An antibody Fv against an Lrp/AsnC family transcriptional regulator

The starting design was an antibody Fv modelled against an Lrp/AsnC family transcriptional regulator from Actinomycetota. Nothing was measured in a lab; every structure and outcome was a computed prediction.

Target: MVRAYVLIKVESGRTRDIIELLRELPTVERADSVTGPIDIIALVNADDPRALADLIFRSVQTMQGVKETDTRIVVDG

Starting design: VH: EVQLVESGGGLVKPGGSLKLSCAASGFAVSILWMSWVRQSPEKRLEWVAEVRPDGDRKYYPDTLTGRFTISRDNAKNTLYLEMTSLRSEDTAMYYCASRGLSRDYWGQGTLVTVSA VL: DIVMTQSPSSLAVSVGEKVTMSCRSSQSLLRELLGKNLLAWFQQKPGQSPKMLIYWASDRASGVPDRFTGSGSGTDFTLTISSVQAEDLAVYYCKQSYRGITFGGGTKLEIK

A model of the two together, with the target as the first chain:
């Protein structure tokens, strides 16, 4: 298992919609709206680094209203 | 490696109750969607319960609501299915399953037979 | 409930042949804001538990050979095995997860 925080910027007014979509993905453990320059932080779990990349590129980045993602892989386990 | 091992199946009379267990290893049951799926003697697959990691949200098909309860014990890393008011139609192999995006994990199943 | 209908109920083919099987849903499985059809294909070999082959209608699960291809959108979906192998003897199920979870009745694949 690979665990990561995904930092997400969304179009204005889309934060709630994107959080709801993220929570429908089986790989998303939690998703929170946060203050500052990032709109959403999601905690995700994937089988391996390839599965993580597929989640990001094929599901999160393709959501209507997602502008940018920045993925931080958890290194301490 | 990920393993799911179901237990607690057996023969029970109509109207009876049974509690199934699913011991997980290789991951924490708290971080993934966990489900119970049953397979009838006719090989029909039916989803019977699901629990999600956020807020411990539980979901059931409308036809089974009130008779089956899913739960998990994070300290024991174990998923449960409590079944009450059992009927002959509930006779099936009961599988514990985990839902990932690109991979799923299934146990070998535990057989429940409801017969007079 | 969303009804899932599979056809044919069974078929038999020789090793190396191409196989297609169909899954139809009673309503669209397209989650528009996600841009994905919430349709998966599962393989169950004799004496084994089910194993996911395809998710989101067309994406292969980890470790699934290239000969398995999912296609379709909305209400009509197809699983194709481009060159059947002996180990592909199984029952194949489709599953929707758009609203609740419903499985199709299965397609039994036999090897001549």
């Amino acid at each position: 298992m690979v665990r990561a925080y995904v930092l997400i910027k969304v179009e204005s007014g889309r934060t709630r919609d994107i959080i709801e979509l993220l929570r429908e993905l089986p790989t998303v453990e939690r998703a929170d709206s946060v203050t500052g320059p990032i709109d959403i932080i999601a905690l995700v779990n994937a089988d391996d680094p390839r599965a993580l990349a597929d989640l990001i590129f094929r599901s999160v980045q393709t959501m209507q209203g997602v502008k940018e993602t920045d993925t931080r892989i958890v290194v301490d386990g | 490696e990920v393993q799911l091992v179901e237990s607690g199946g057996g023969l029970v009379k109509p109207g009876g109750s049974l509690k199934l267990s699913c011991a997980a290893s290789g991951f924490a049951v708290s971080i993934l969607w966990m489900s119970w799926v049953r397979q009838s003697p006719e090989k029909r697959l039916e989803w019977v319960a699901e629990v999600r990691p956020d807020g411990d949200r539980k979901y059931y098909p409308d036809t089974l609501t009130g008779r089956f309860t899913i739960s998990r014990d994070n300290a024991k890393n174990t998923l449960y299915l409590e079944m009450t008011s059992l009927r002959s139609e509930d006779t099936a192999m009961y599988y514990c399953a985990s839902r990932g995006l690109s991979r799923d994990y299934w146990g070998q199943g535990t057989l429940v037979t409801v017969s007079a | 409930d969303i009804v899932m209908t599979q056809s044919p109920s069974s078929l038999a083919v020789s090793v190396g042949e191409k196989v297609t099987m169909s899954c139809r849903s009673s309503q669209s499985l397209l989650r528009e804001l996600l841009g994905k059809n919430l349709l998966a294909w599962f393989q169950q070999k004799p004496g084994q538990s089910p194993k996911m082959l395809i998710y989101w209608a067309s994406d292969r699960a980890s470790g699934v050979p290239d000969r398995f291809t999912g296609s379709g959108s909305g209400t009509d979906f197809t699983l194709t095995i481009s060159s059947v192998q002996a180990e592909d003897l199984a029952v194949y199920y489709c599953k929707q997860s758009y609203r609740g979870i419903t499985f199709g009745g299965g397609t039994k694949l036999e090897i001549k």

Binder residues carry H: or L: for the heavy or light chain, target residues have no prefix, and numbering is sequential along each chain. The heavy loops lay across Glu24 to Glu29 and reached Met1, Asn45, Asp47 and Leu55. CDR-L1 covered a hydrophobic patch of Leu21, Leu25 and Met63, while CDR-L2 met Arg58. Each mutant was built on the best design so far, the template.

The first mutant had phenylalanine in place of H:Ile31, which touched Glu29 and Asn45, and isoleucine in place of L:Arg31, which formed a salt bridge with Glu24. Computed against the template, the outcome was strongly negative for binding. No reliable pose emerged; the lost charge pair was a plausible cause.

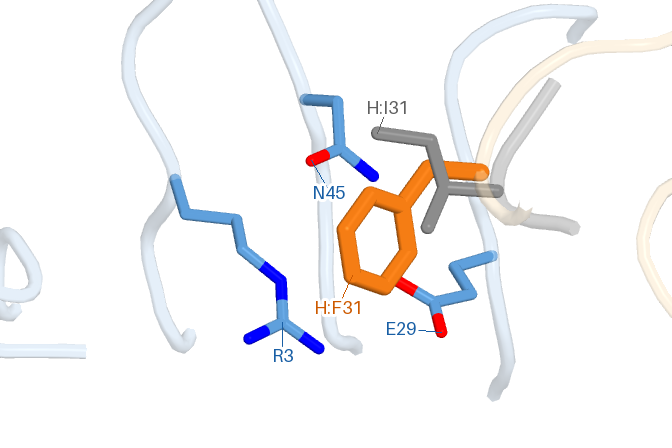
Phenylalanine (orange) in place of H:Ile31 (gray), with the target's Arg3, Glu29 and Asn45 in blue. Here and below, any dashes link polar atoms that lie close in one sampled model; the text counts only contacts that most of the models share.

Next came tyrosine in place of H:Arg52, which grazed Arg23 from CDR-H2, and leucine in place of L:Arg31, the partner of Glu24. Binding was evaluated, and the pair was predicted to hurt it badly. The complex was uncertain, again with the light-chain arginine missing.

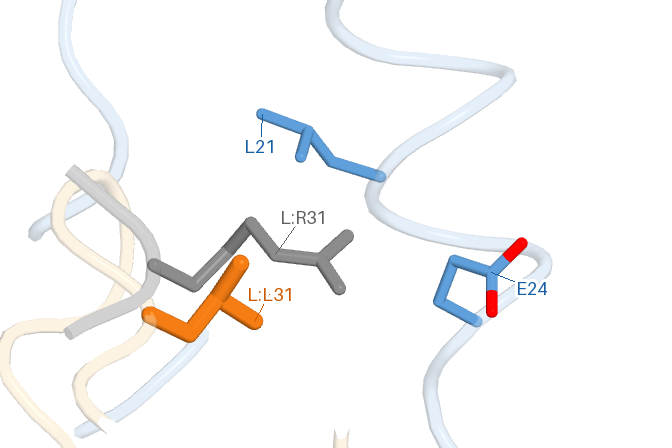
Leucine in place of L:Arg31, with Leu21 and Glu24.

Methionine went in place of H:Ile31, beside Glu29 and Asn45, and tyrosine in place of H:Leu101, which touched Thr27 and Leu55 from CDR-H3. Once these were made, the binder was expected to grip more tightly, and it became the template. H:Tyr101 lay against Ala51, Asp54 and Leu55 and made a backbone hydrogen bond to Asp47, which H:Ser102 now also bonded. H:Met31 gained a backbone hydrogen bond to Asn45. Broader helix coverage and the new bonds probably contributed.

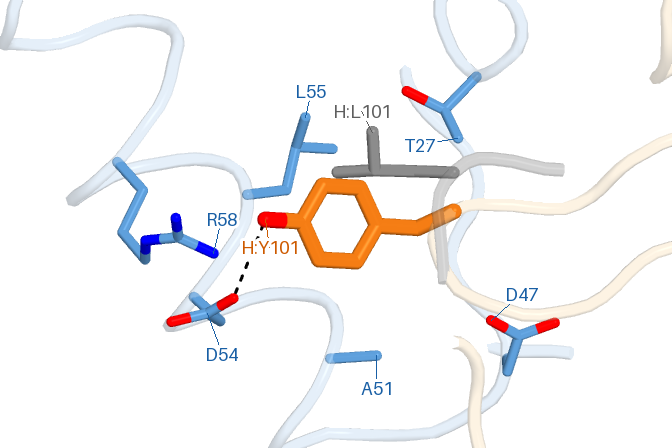
Tyrosine in place of H:Leu101, with Asp47, Ala51, Asp54 and Leu55.

Aspartate in place of H:Tyr101, on that helix, was paired with tryptophan in place of H:Arg103, which skimmed Asp47. What this produced was essentially unaltered predicted binding. H:Asp101 touched only Pro26, while H:Trp103 spread over Thr27, Asn45, Ala46, Asp47 and Ala51, perhaps making up for the lost tyrosine.

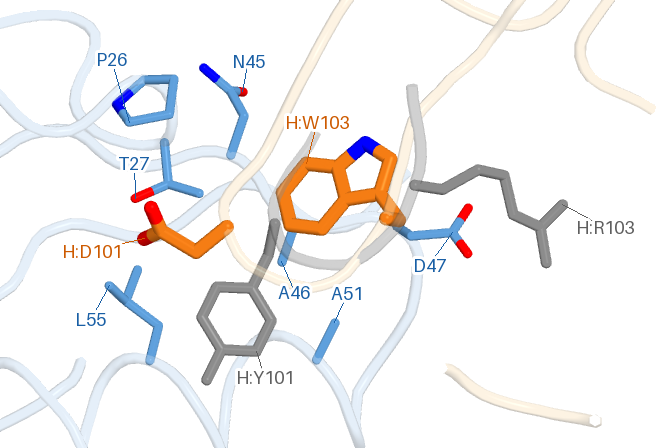
Aspartate at H:101 and tryptophan at H:103, with Pro26, Thr27, Asp47 and Ala51.

Serine went in place of H:Met31, against Asn45, and phenylalanine in place of L:Leu34, on Leu21, Leu25 and Met63. The computed outcome was positive for binding, and both were carried forward. H:Ser31 kept the backbone bond, which needed no long side chain, and L:Phe34 held the patch while adding Ser59. The ring may have filled that surface better, and a close approach of like charges between L:Lys36 and Arg58 also disappeared.

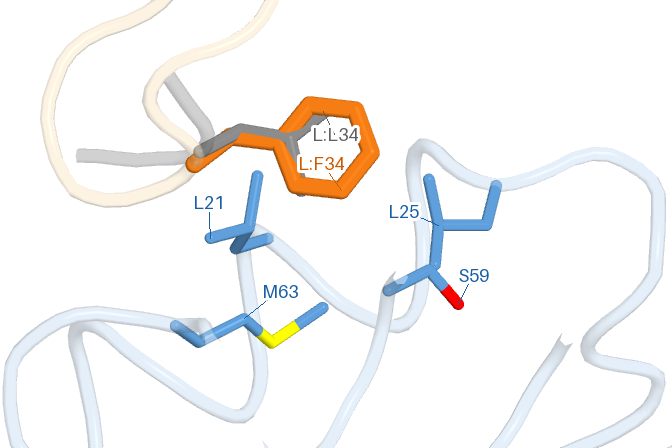
Phenylalanine in place of L:Leu34, with Leu21, Leu25, Ser59 and Met63.

The next mutant had tyrosine in place of H:Asp54, which brushed Arg23 and Glu29 from CDR-H2, and isoleucine in place of L:Tyr55, a framework residue without lasting target contact. On evaluation the pair helped predicted binding and joined the template. H:Tyr54 leaned on Arg23 and Arg30, hydrogen-bonded to Arg23 and paired backbones with Glu29. L:Ile55 stayed off the target, making the new tyrosine the likelier contributor.

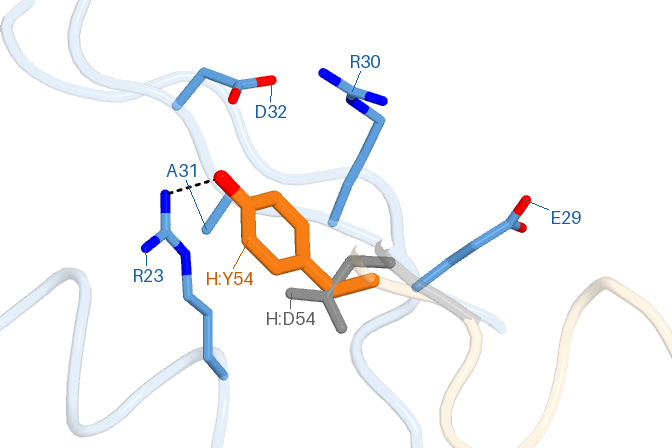
Tyrosine in place of H:Asp54, with Arg23, Glu29 and Arg30.

Lysine went in place of H:Leu32, which touched Asn45, and threonine in place of H:Ser102, which bonded to Asp47. With these made, the binder was expected to grip about as tightly as the template. H:Lys32 contacted Met1, and H:Thr102 kept a hydrogen bond to Asp47 and added Ala51. Lost backbone bonds to Asp47 and Asn45 may have offset the gains.

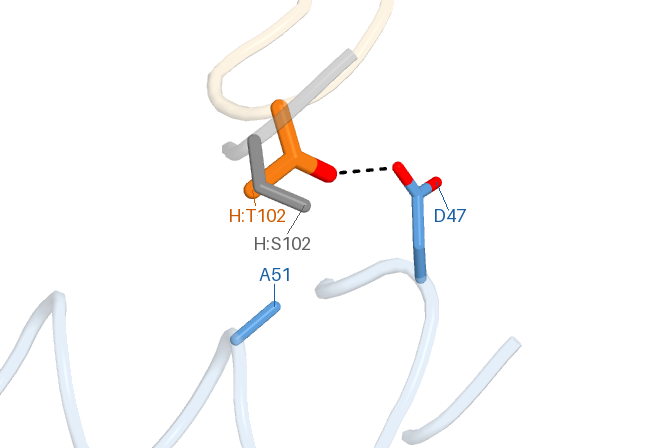
Threonine in place of H:Ser102, with Asp47 and Ala51.

Threonine in place of H:Ser102, at Asp47, was then combined with glutamate in place of H:Arg57, which had no persistent target contact. This produced little change in modelled binding. H:Glu57 stayed clear and the threonine behaved as before, suggesting that either hydroxyl side chain could serve Asp47.

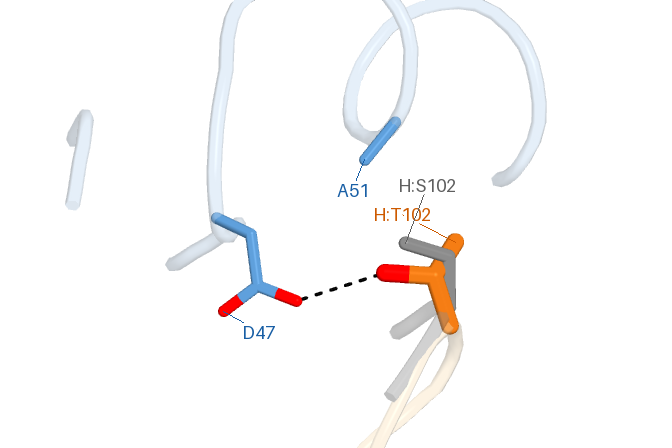
Threonine at H:102, beside Asp47 and Ala51.

Tyrosine went in place of H:Trp33, which covered Glu24, Leu25 and Pro26 from CDR-H1, and arginine in place of H:Tyr101, which by now also bonded to Ser59. Against the template, the computed outcome was sharply negative. The binder could not be placed reliably; disturbing both aromatic contacts together may have been too much.

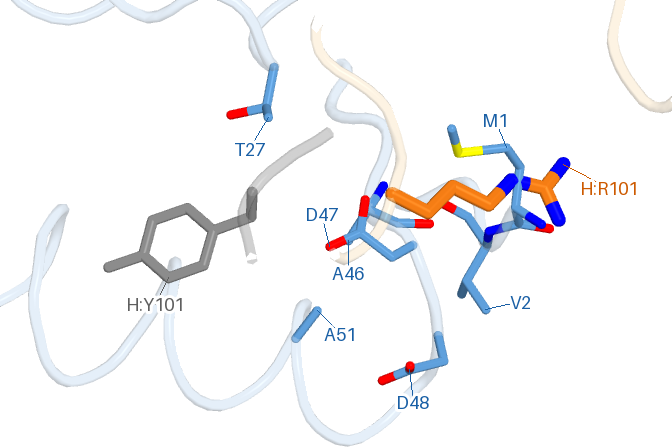
Arginine in place of H:Tyr101, overlaid on the template's pose, with Thr27, Asp47 and Ala51.

Arginine in place of H:Gly100, which grazed Thr27 and Asp47, came with leucine in place of the helix-facing H:Tyr101. Evaluation predicted severe harm to binding, with no dependable pose. Since the starting design had accommodated H:Leu101, bulk at the glycine was the stronger suspect.

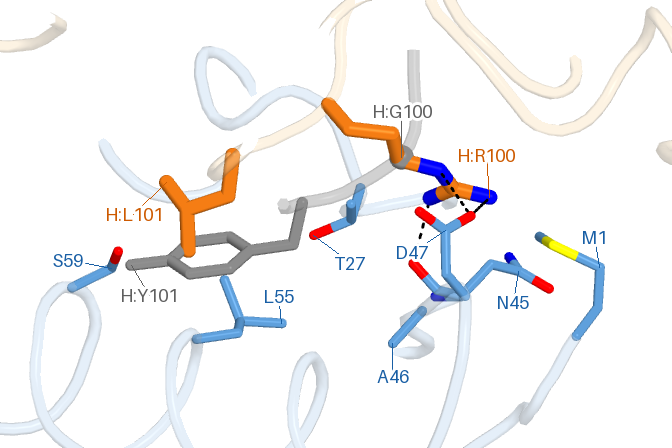
Arginine at H:100 and leucine at H:101, with Thr27, Asp47, Leu55 and Ser59.

Tyrosine in place of H:Trp33, over Glu24 to Pro26, was next paired with tyrosine in place of H:Arg103, at the edge of Asp47. Once so changed, the binder was expected to grip far more loosely, and its position was unresolved. H:103 had earlier accepted tryptophan, which pointed tentatively to the smaller ring at H:33.

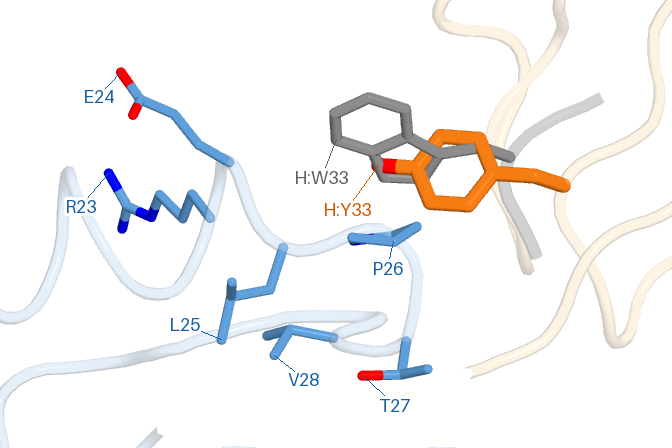
Tyrosine in place of H:Trp33, with Glu24, Leu25 and Pro26.

Isoleucine went in place of H:Phe27, which brushed Met1, and arginine in place of L:Asp59, the salt-bridge partner of Arg58. What resulted was much weaker predicted binding. H:Ile27 still brushed Met1, while L:Arg59 paired with the target's Asp54 and H:Tyr101 lost its backbone bond to Asp47. The charge reversal may have unsettled neighbouring contacts despite making a new bridge.

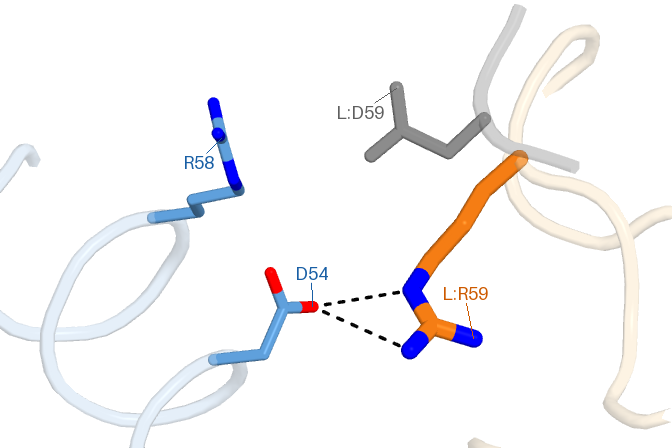
Arginine in place of L:Asp59, with the target's Asp54 and Arg58.

Valine went in place of L:Leu33, which touched Asp17 and paired backbones with Gln64, and tryptophan in place of L:Phe34, on the hydrophobic patch. The computed outcome was negative for binding. L:Val33 touched only Leu21, and L:Trp34 reached the same residues as phenylalanine had. Losing the Gln64 bond was a likely cost.

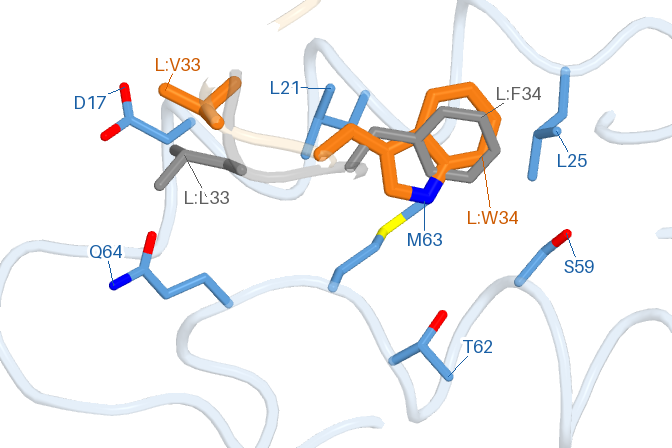
Valine at L:33 and tryptophan at L:34, with Asp17, Leu21, Met63 and Gln64.

Methionine in place of H:Gly26, marginally touching Met1, accompanied glutamate in place of L:Asp59, bridged to Arg58. On evaluation these neither helped nor hurt predicted binding. H:Met26 remained peripheral and L:Glu59 only grazed Arg58, so that salt bridge itself appeared dispensable.

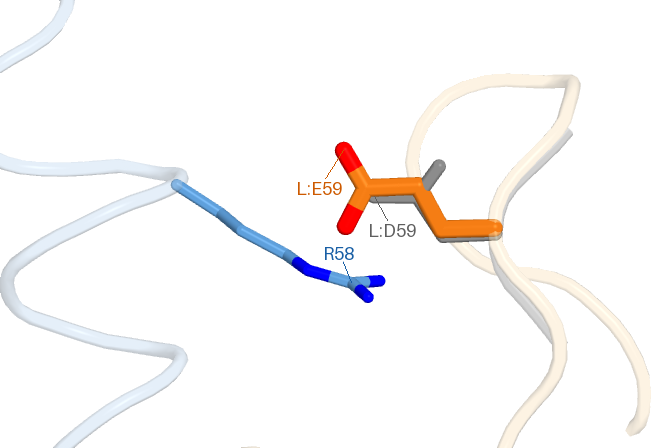
Glutamate in place of L:Asp59, with Arg58.

Tyrosine went in place of H:Gly100, near Thr27 and Asp47, and aspartate in place of L:Arg31, which engaged Leu21 and Glu24. With both made, a far looser grip was predicted. No trustworthy pose remained; crowding in CDR-H3 and repulsion from Glu24 were both plausible.

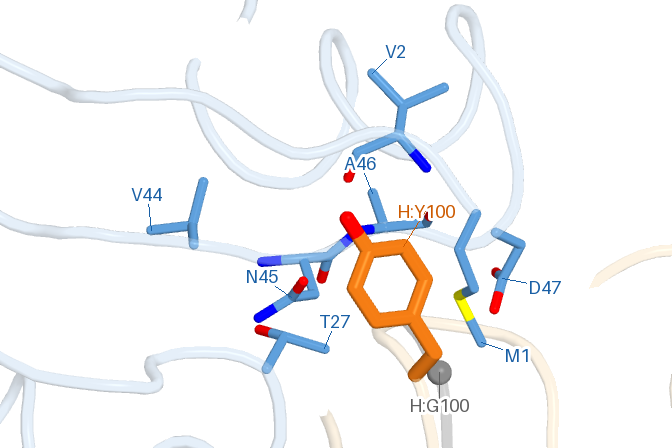
Tyrosine in place of H:Gly100, overlaid on the template's pose, with Thr27, Asn45 and Asp47.

Glutamate in place of H:Tyr54, against Arg23 and Arg30, came with aspartate in place of H:Arg99, which rested on Pro26. This produced far weaker modelled binding and an uncertain complex. Lost packing, or added acid near Glu24 and Glu29, might have been responsible, but no contacts were available to decide.

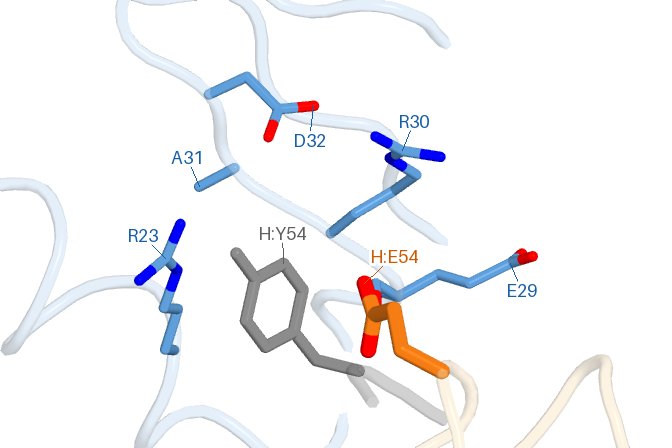
Glutamate in place of H:Tyr54, with Arg23, Glu29 and Arg30.

Aspartate went in place of H:Ser102, bonded to Asp47, and valine in place of L:Arg31, bridged to Glu24. Computed against the template, the outcome was strongly negative, without a credible pose. An acid facing Asp47 and the missing salt bridge could each have contributed.

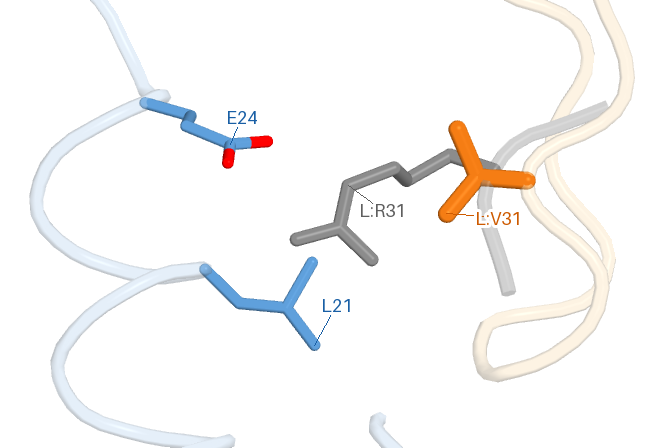
Valine in place of L:Arg31, overlaid on the template's pose, with Leu21 and Glu24.

The best design overall carried H:Ser31, H:Tyr54, H:Tyr101, L:Phe34 and L:Ile55. Its interface was modelled with confidence, and its predicted binding was far better than that of the starting design.

Final design: VH: EVQLVESGGGLVKPGGSLKLSCAASGFAVSSLWMSWVRQSPEKRLEWVAEVRPYGDRKYYPDTLTGRFTISRDNAKNTLYLEMTSLRSEDTAMYYCASRGYSRDYWGQGTLVTVSA VL: DIVMTQSPSSLAVSVGEKVTMSCRSSQSLLRELFGKNLLAWFQQKPGQSPKMLIIWASDRASGVPDRFTGSGSGTDFTLTISSVQAEDLAVYYCKQSYRGITFGGGTKLEIK

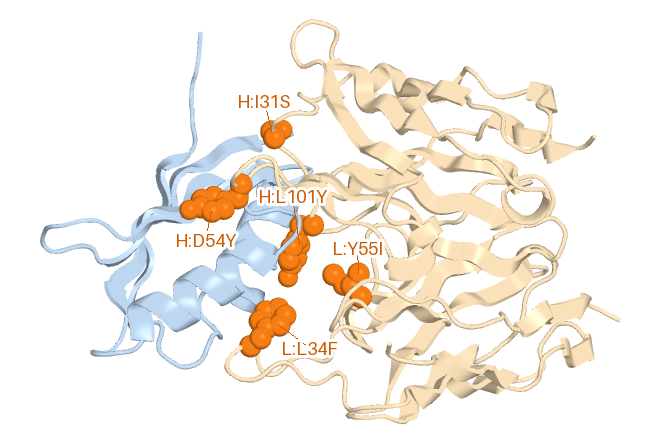
The final complex, with the target pale blue, the binder pale orange and the side chains changed from the start as orange spheres.

The predictions favored aromatic side chains across the interface: tyrosine at H:101 on the Ala51 to Ser59 helix, tyrosine at H:54 against Arg23 and Arg30, phenylalanine at L:34 on Leu21, Leu25 and Met63, and tryptophan at H:33 over Glu24 to Pro26. Around these they favored arginine at L:31 for Glu24, a small hydroxyl side chain at H:102 for Asp47, and leucine at L:33 with its backbone bond to Gln64. Serine sufficed at H:31, and either acid suited L:59 near Arg58.

They disfavored replacing L:Arg31, shrinking H:Trp33, enlarging H:Gly100, putting a positive charge at L:59, and introducing acids at H:54, H:99 or H:102. Because every mutant carried a pair of mutations, these single-position preferences remained inferences, best supported where the same position was changed with different partners and the outcome recurred.